# Mutating a minibinder against a DinB-like protein

The target is a DinB-like domain-containing protein from a Chthonomonadales bacterium.

Target sequence: MIDPIDVIVTDTRKAAETLAANLSAMPDDRQDWRPLDAGRSALDQVQECAVINDFCAAILRDRKTPEGWSYDSYKAECAKLDTPTKAVQALGEATERLAAAITAFPSDALEIEVKLPFGDDFRASFLRVILMPYYNMVYHTGQIAYIQTLYGDTQMHGM

Starting binder: GDLPEEIREVVSSFTPEQKQKLKDELYFMGMFFNFLFIVDSSRLFQELEEAVEEGGADAVEEVLNNLSKYGLTEEQRLLIKKSVLAVAKEIANQ

Here is the predicted structure of the unmutated complex.
């Protein structure tokens, strides 16, 4: 019988590989280019995914939002990944920690809720925390692919 | 109470730095809300961010008073208002 959690783990790893492939396929001068100067670069989006994957892994591991989490601490972690090589490496490492946390998570706790850092009423089930990294990586892969289109690259990378 | 009015009161004295922090937190909240729940809230959070950026506290209150136009349930609308208030208060107390 197919275990839905095993599918999520497999697809989460695949999504991280595809996201990394899309950043790595970009020319050096495009990886941190910001569309319209105000948009988000591909590098910025991979930084986000790497940090969010670890955030979700920590929630699953400890069954609570990390102490001291703030938007400022999030930005500081992203800023450490200031080259595409660092961001891709961090993404891969964070994704493996996430995969381990998802695999170890007890199936009878999936419906239990955890507070997220937006006040006392913003809660999600651990199952939603498990799924969020996959959705986030696929979303940002789509945005990065569109940035590639803006400079003439219409190929699918890592698919 | 009237959560949109409470939010207006908190935001009305924000510095430009506090407004930027609120805008960033609304982006993050919208990202989590959209991906953790099966509801498309992107237009709502974009309008909130624009209200903070361009319109100030009165514009934020106006958007929050008209959440019914985004196809959200009453529970989702209440959650958004409570979450925005909590974040705004946290920013005000830093």

All structures and mutation effects described here come from computation, and none from experiment.

## E to R at position 25, F to Y at position 28, F to I at position 37

With these three binder mutations, predicted affinity is lower than for the starting design. In the binder's second helix, R25 gains contact with target Y71, but Y28 loses the contact F28 had with target W69. In the following loop, I37 lets go of target F122. Binder Y27 also loses its hydrogen bond to target R40, though N34 gains one to target Y135. The starting sequence remains the working design.

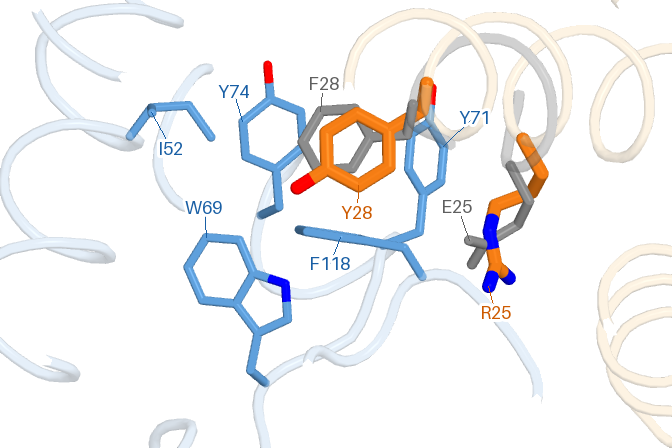
Positions 28 (F to Y) and 25 (E to R) near target W69, Y71, Y74 and F118, with old side chains gray, new ones orange and target residues blue. These views use one predicted model apiece and draw its polar contacts as dashes; the text goes by what most predictions agree on, which may be fewer bonds.

## F to Q at position 28, F to N at position 33, S to M at position 83

This design ranks far lower, and its placement on the target is uncertain. Binder F28 had rested among target W69, Y71, Y74 and F118, and F33 against target F122, while S83 in the fifth helix was peripheral. Trading aromatic rings for polar amides plausibly removes much of the hydrophobic grip.

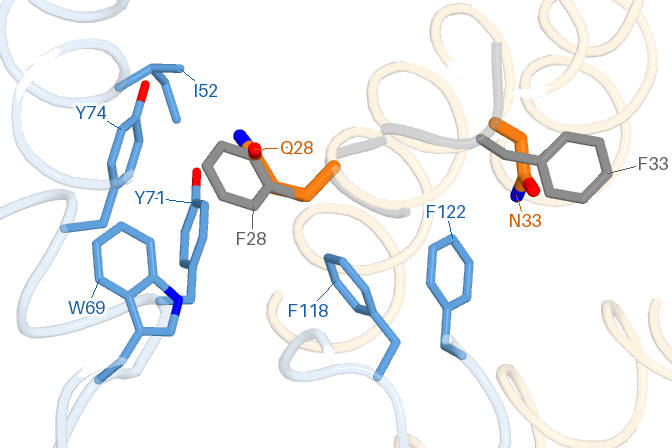
F to Q at position 28 and F to N at position 33, laid onto the earlier pose near target W69, Y71, F118 and F122.

## F to E at position 28

Predicted binding is much weaker, with no reliable bound arrangement. This single mutation shows that position 28 matters on its own. The target's aromatic cluster probably offers little to repay stripping water from a carboxylate.

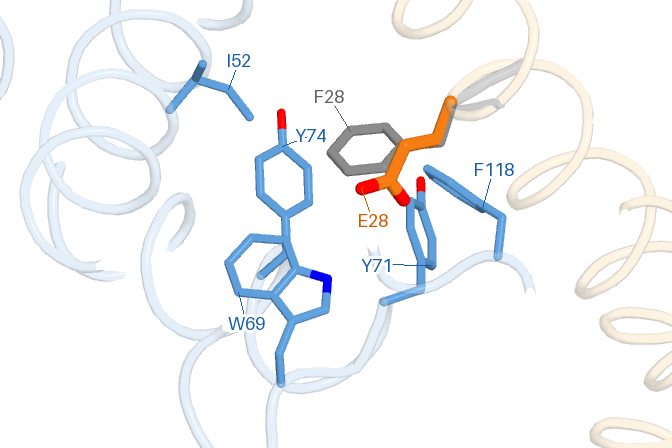
F to E at position 28, laid onto the earlier pose among target I52, W69, Y71, Y74 and F118.

## E to Q at position 25, F to D at position 37, A to E at position 86

The combination underperforms badly in silico and cannot be placed with confidence. Binder E25 only grazed the target, F37 leaned on target F122, and A86 in the fifth helix lay near target F118 and G119. New negative charges beside these hydrophobic rings may be responsible, but their effects cannot be separated.

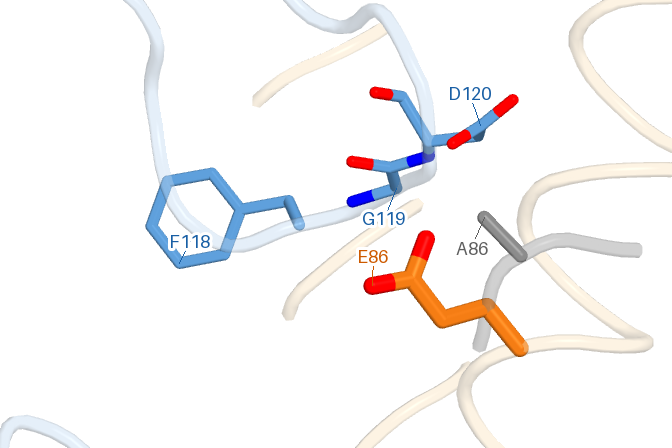
A to E at position 86, with target F118, G119 and D120.

## F to V at position 28, M to W at position 29, S to N at position 83

These mutations are predicted to diminish binding sharply, leaving no trustworthy model of the complex. Valine is hydrophobic but may be too short to span the target's aromatic cluster. Tryptophan could also crowd target F118 and F122, where the flexible binder M29 had fitted.

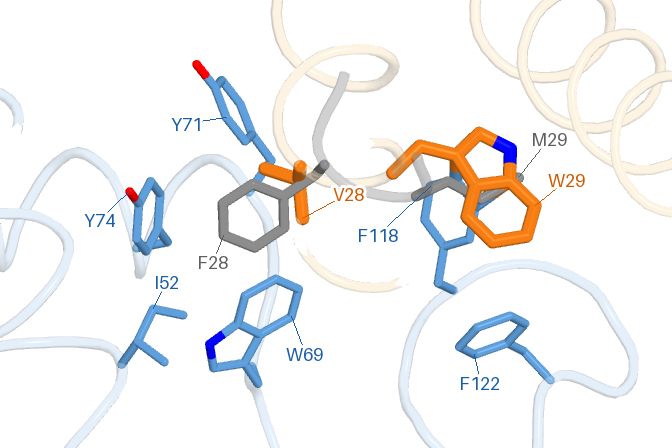
F to V at position 28 and M to W at position 29, with target W69, Y71, Y74, F118 and F122.

## D to G at position 24

This mutation ranks higher and becomes the working design. Binder D24 pressed against target Y71, whereas glycine hardly reaches it. The neighbors gain instead: binder E25 now rests against Y71 and hydrogen bonds to its backbone, and binder K21 adds packing with target D72. Removing the charged side chain may let the second helix settle more comfortably.

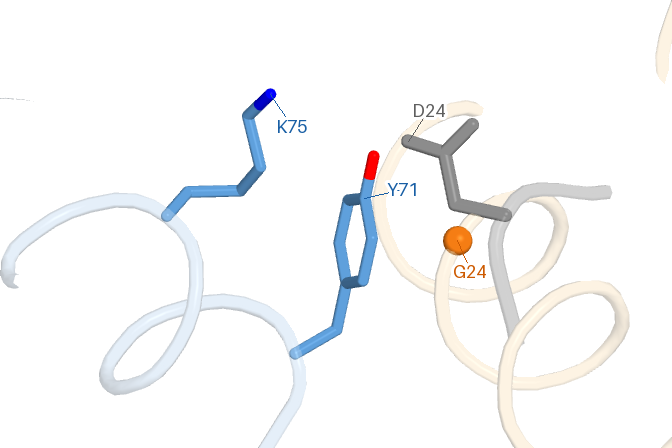
D to G at position 24, beside target Y71 and K75.

## G to M at position 24, F to T at position 32, I to W at position 38

Against the new working design, predicted affinity is far lower. Binder M24 reaches target Y71 and Y74, and W38 in the loop finds target R128. However, T32 keeps only target F118 and F122, giving up F55, L116 and M132. Losing a large ring at the center of the interface likely outweighs the gains at its edges.

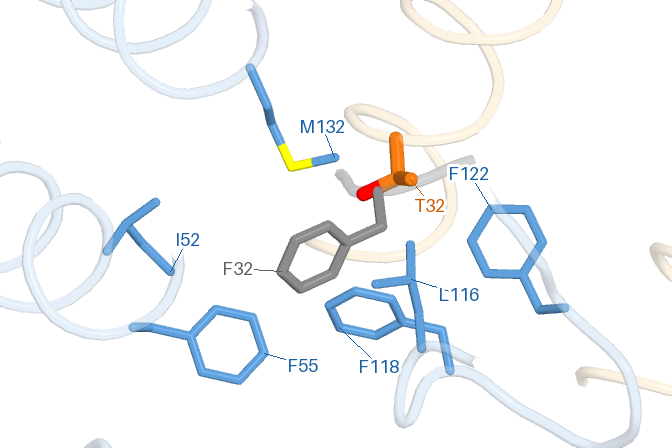
F to T at position 32, among target I52, F55, L116, F118, F122 and M132.

## G to W at position 24, F to K at position 28, F to L at position 37

This design ranks much lower and has no dependable position on the target. Binder F37 had no stable contact in the working design, so the other mutations are likelier causes. Lysine brings a charge to the target's aromatic cluster, and tryptophan adds bulk near target Y71.

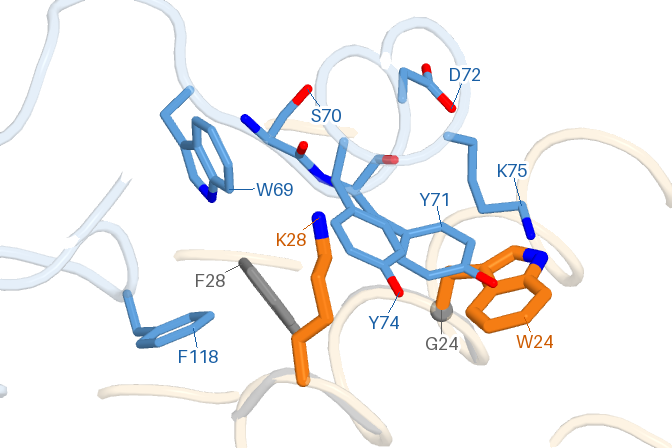
F to K at position 28 and G to W at position 24, laid onto the earlier pose near target W69, Y71, Y74 and F118.

## Q to E at position 20, F to M at position 28, F to L at position 35

Predicted binding is stronger, and all three second-helix mutations enter the working design. Binder M28 keeps target W69, Y74 and F118 while exchanging I52 for Y71. Binder L35 retains target M132 and Y135 and adds N136, while position 20 stays out of contact. Nearby, binder F32 picks up target I52.

No mutation can take the credit alone, but position 28 apparently needs no ring. A long, flexible, nonpolar chain may mold well to the target's aromatics.

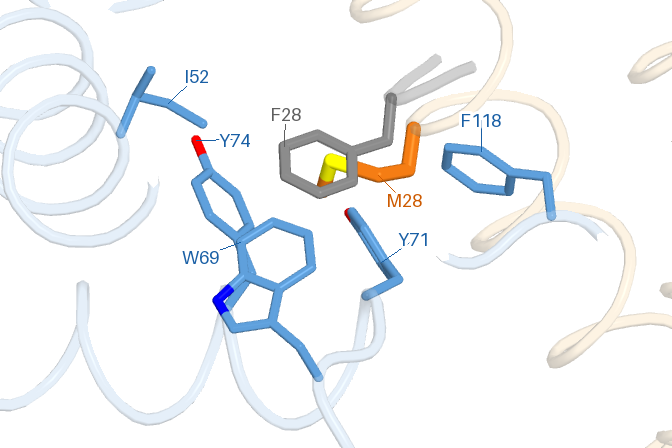
F to M at position 28, among target I52, W69, Y71, Y74 and F118.

## L to H at position 35

Histidine is predicted to diminish binding, so leucine stays. Binder H35 touches the same target residues, M132, Y135 and N136, and even adds a hydrogen bond to N136. That bond probably fails to repay the cost of burying a polar ring.

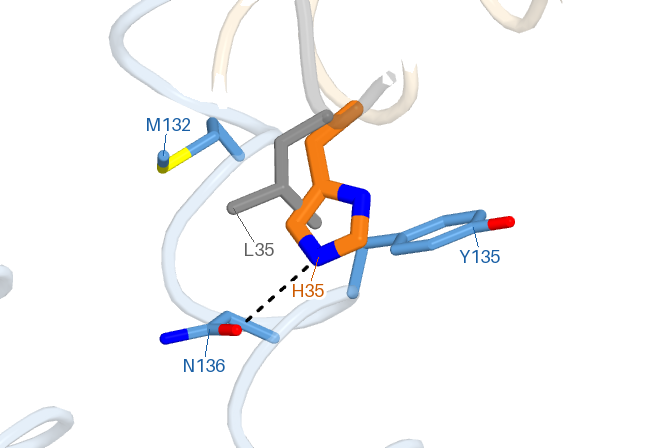
L to H at position 35, with target M132, Y135 and N136.

## E to A at position 61

Predicted affinity is essentially unchanged, and the mutation is not kept. Neither side chain makes a lasting target contact from this spot in the binder's fourth helix.

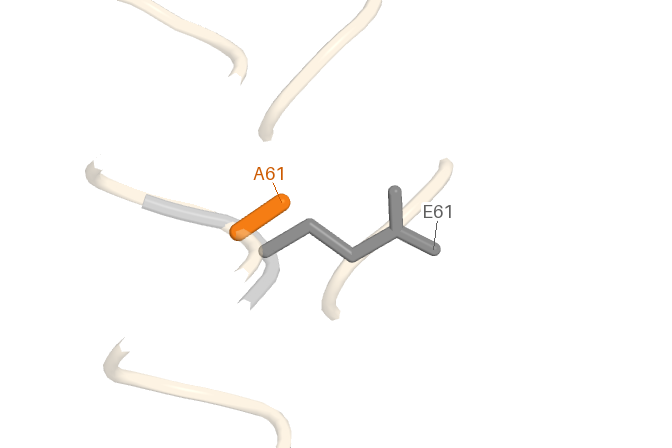
E to A at position 61, with no target residue close enough to draw.

## R to Q at position 77

The design ranks about level, so arginine remains. This position in the binder's fifth helix has no regular target partner before or after, which may explain why its charge matters little.

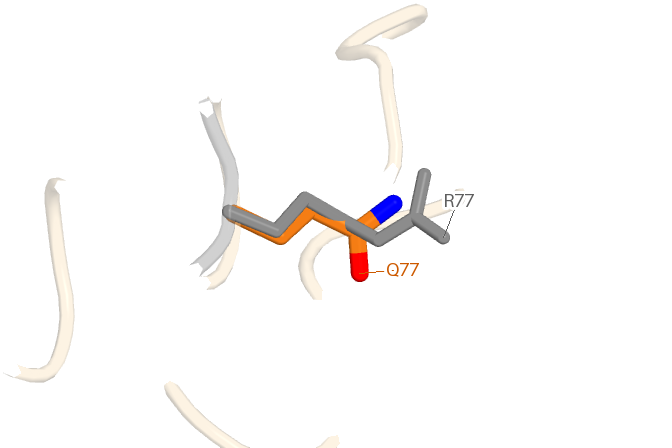
R to Q at position 77, with no target residue near enough to show.

## E to Q at position 25, F to L at position 37, I to V at position 38

This trio underperforms the working design in silico. Binder Q25 preserves the hydrogen bond to the target's Y71 backbone, L37 touches target F122 and A124, and V38 shifts from target Y135 to R128. Binder K82 loses touch with target D121, but the contacts give no clear explanation.

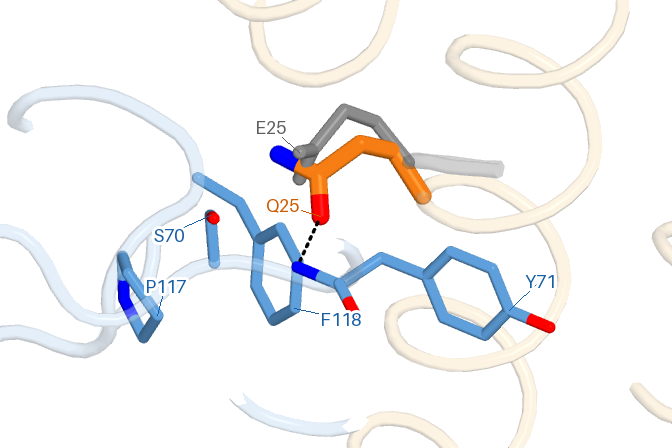
E to Q at position 25, near target S70, Y71, P117 and F118.

## Y to N at position 27, F to L at position 32, S to D at position 83

Predicted binding is far weaker. Binder N27 scarcely meets target Y71, which tyrosine had leaned against. Binder L32 gains target P117 but loses I52, F55 and W69, and D83 brings a charge against target F118. A new salt bridge from binder K82 to target D121 does not rescue the design. As with threonine, the smaller residue at position 32 seems to leave its site underfilled.

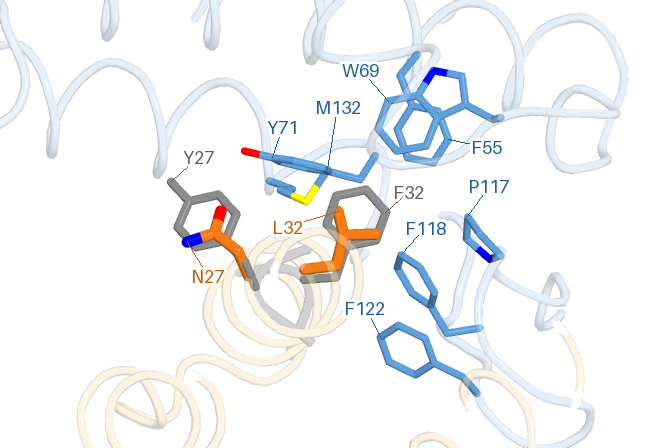
F to L at position 32 and Y to N at position 27, with target F55, W69, Y71, F118, F122 and M132.

## D to N at position 2, F to M at position 33, I to V at position 80

These mutations are predicted to boost binding and are carried forward. Binder M33 keeps phenylalanine's contact with target F122, and binder L36 newly reaches target V129. Positions 2, near the N-terminus, and 80, in the fifth helix, make no consistent target contact. Methionine may allow a closer fit, though it is never tried alone.

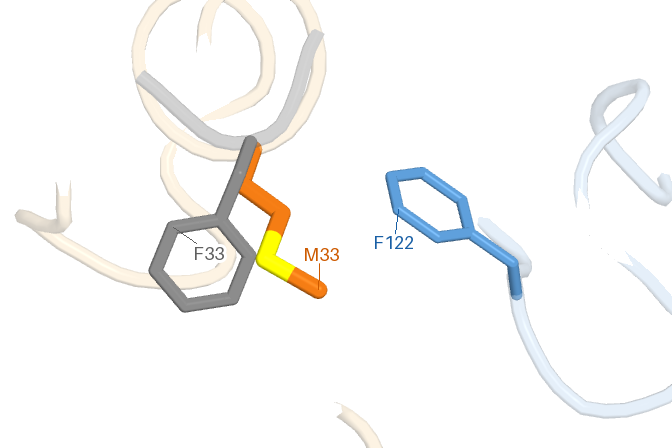
F to M at position 33, beside target F122.

## What the predictions favor

That last design is the best overall, ranking far higher than the start with a confidently modelled interface.

Final binder: GNLPEEIREVVSSFTPEQKEKLKGELYMMGMFMNLLFIVDSSRLFQELEEAVEEGGADAVEEVLNNLSKYGLTEEQRLLVKKSVLAVAKEIANQ

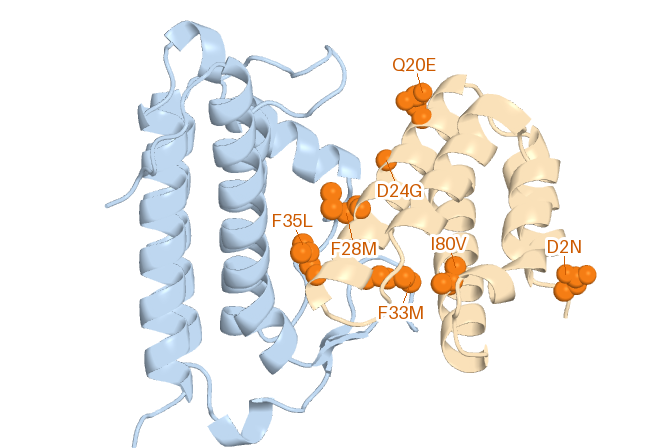
The final complex, with the target pale blue, the binder pale orange and side chains that differ from the start as orange spheres.

The predictions favor a hydrophobic face along the binder's second helix. Position 28 suits methionine or phenylalanine against target W69, Y71, Y74 and F118. Position 32 appears to need a large ring reaching target I52, F55 and M132, although its replacements always came with other mutations. The best design covers target F122 with methionines at 29 and 33, and target M132 with leucines at 35 and 36.

At the rim, glycine is preferred over aspartate at 24, while binder K21, E25 and Y27 make polar links to target D72, the Y71 backbone and R40. The predictions argue against charged, polar or short residues at 28, smaller ones at 32, and histidine at 35, even with its extra hydrogen bond.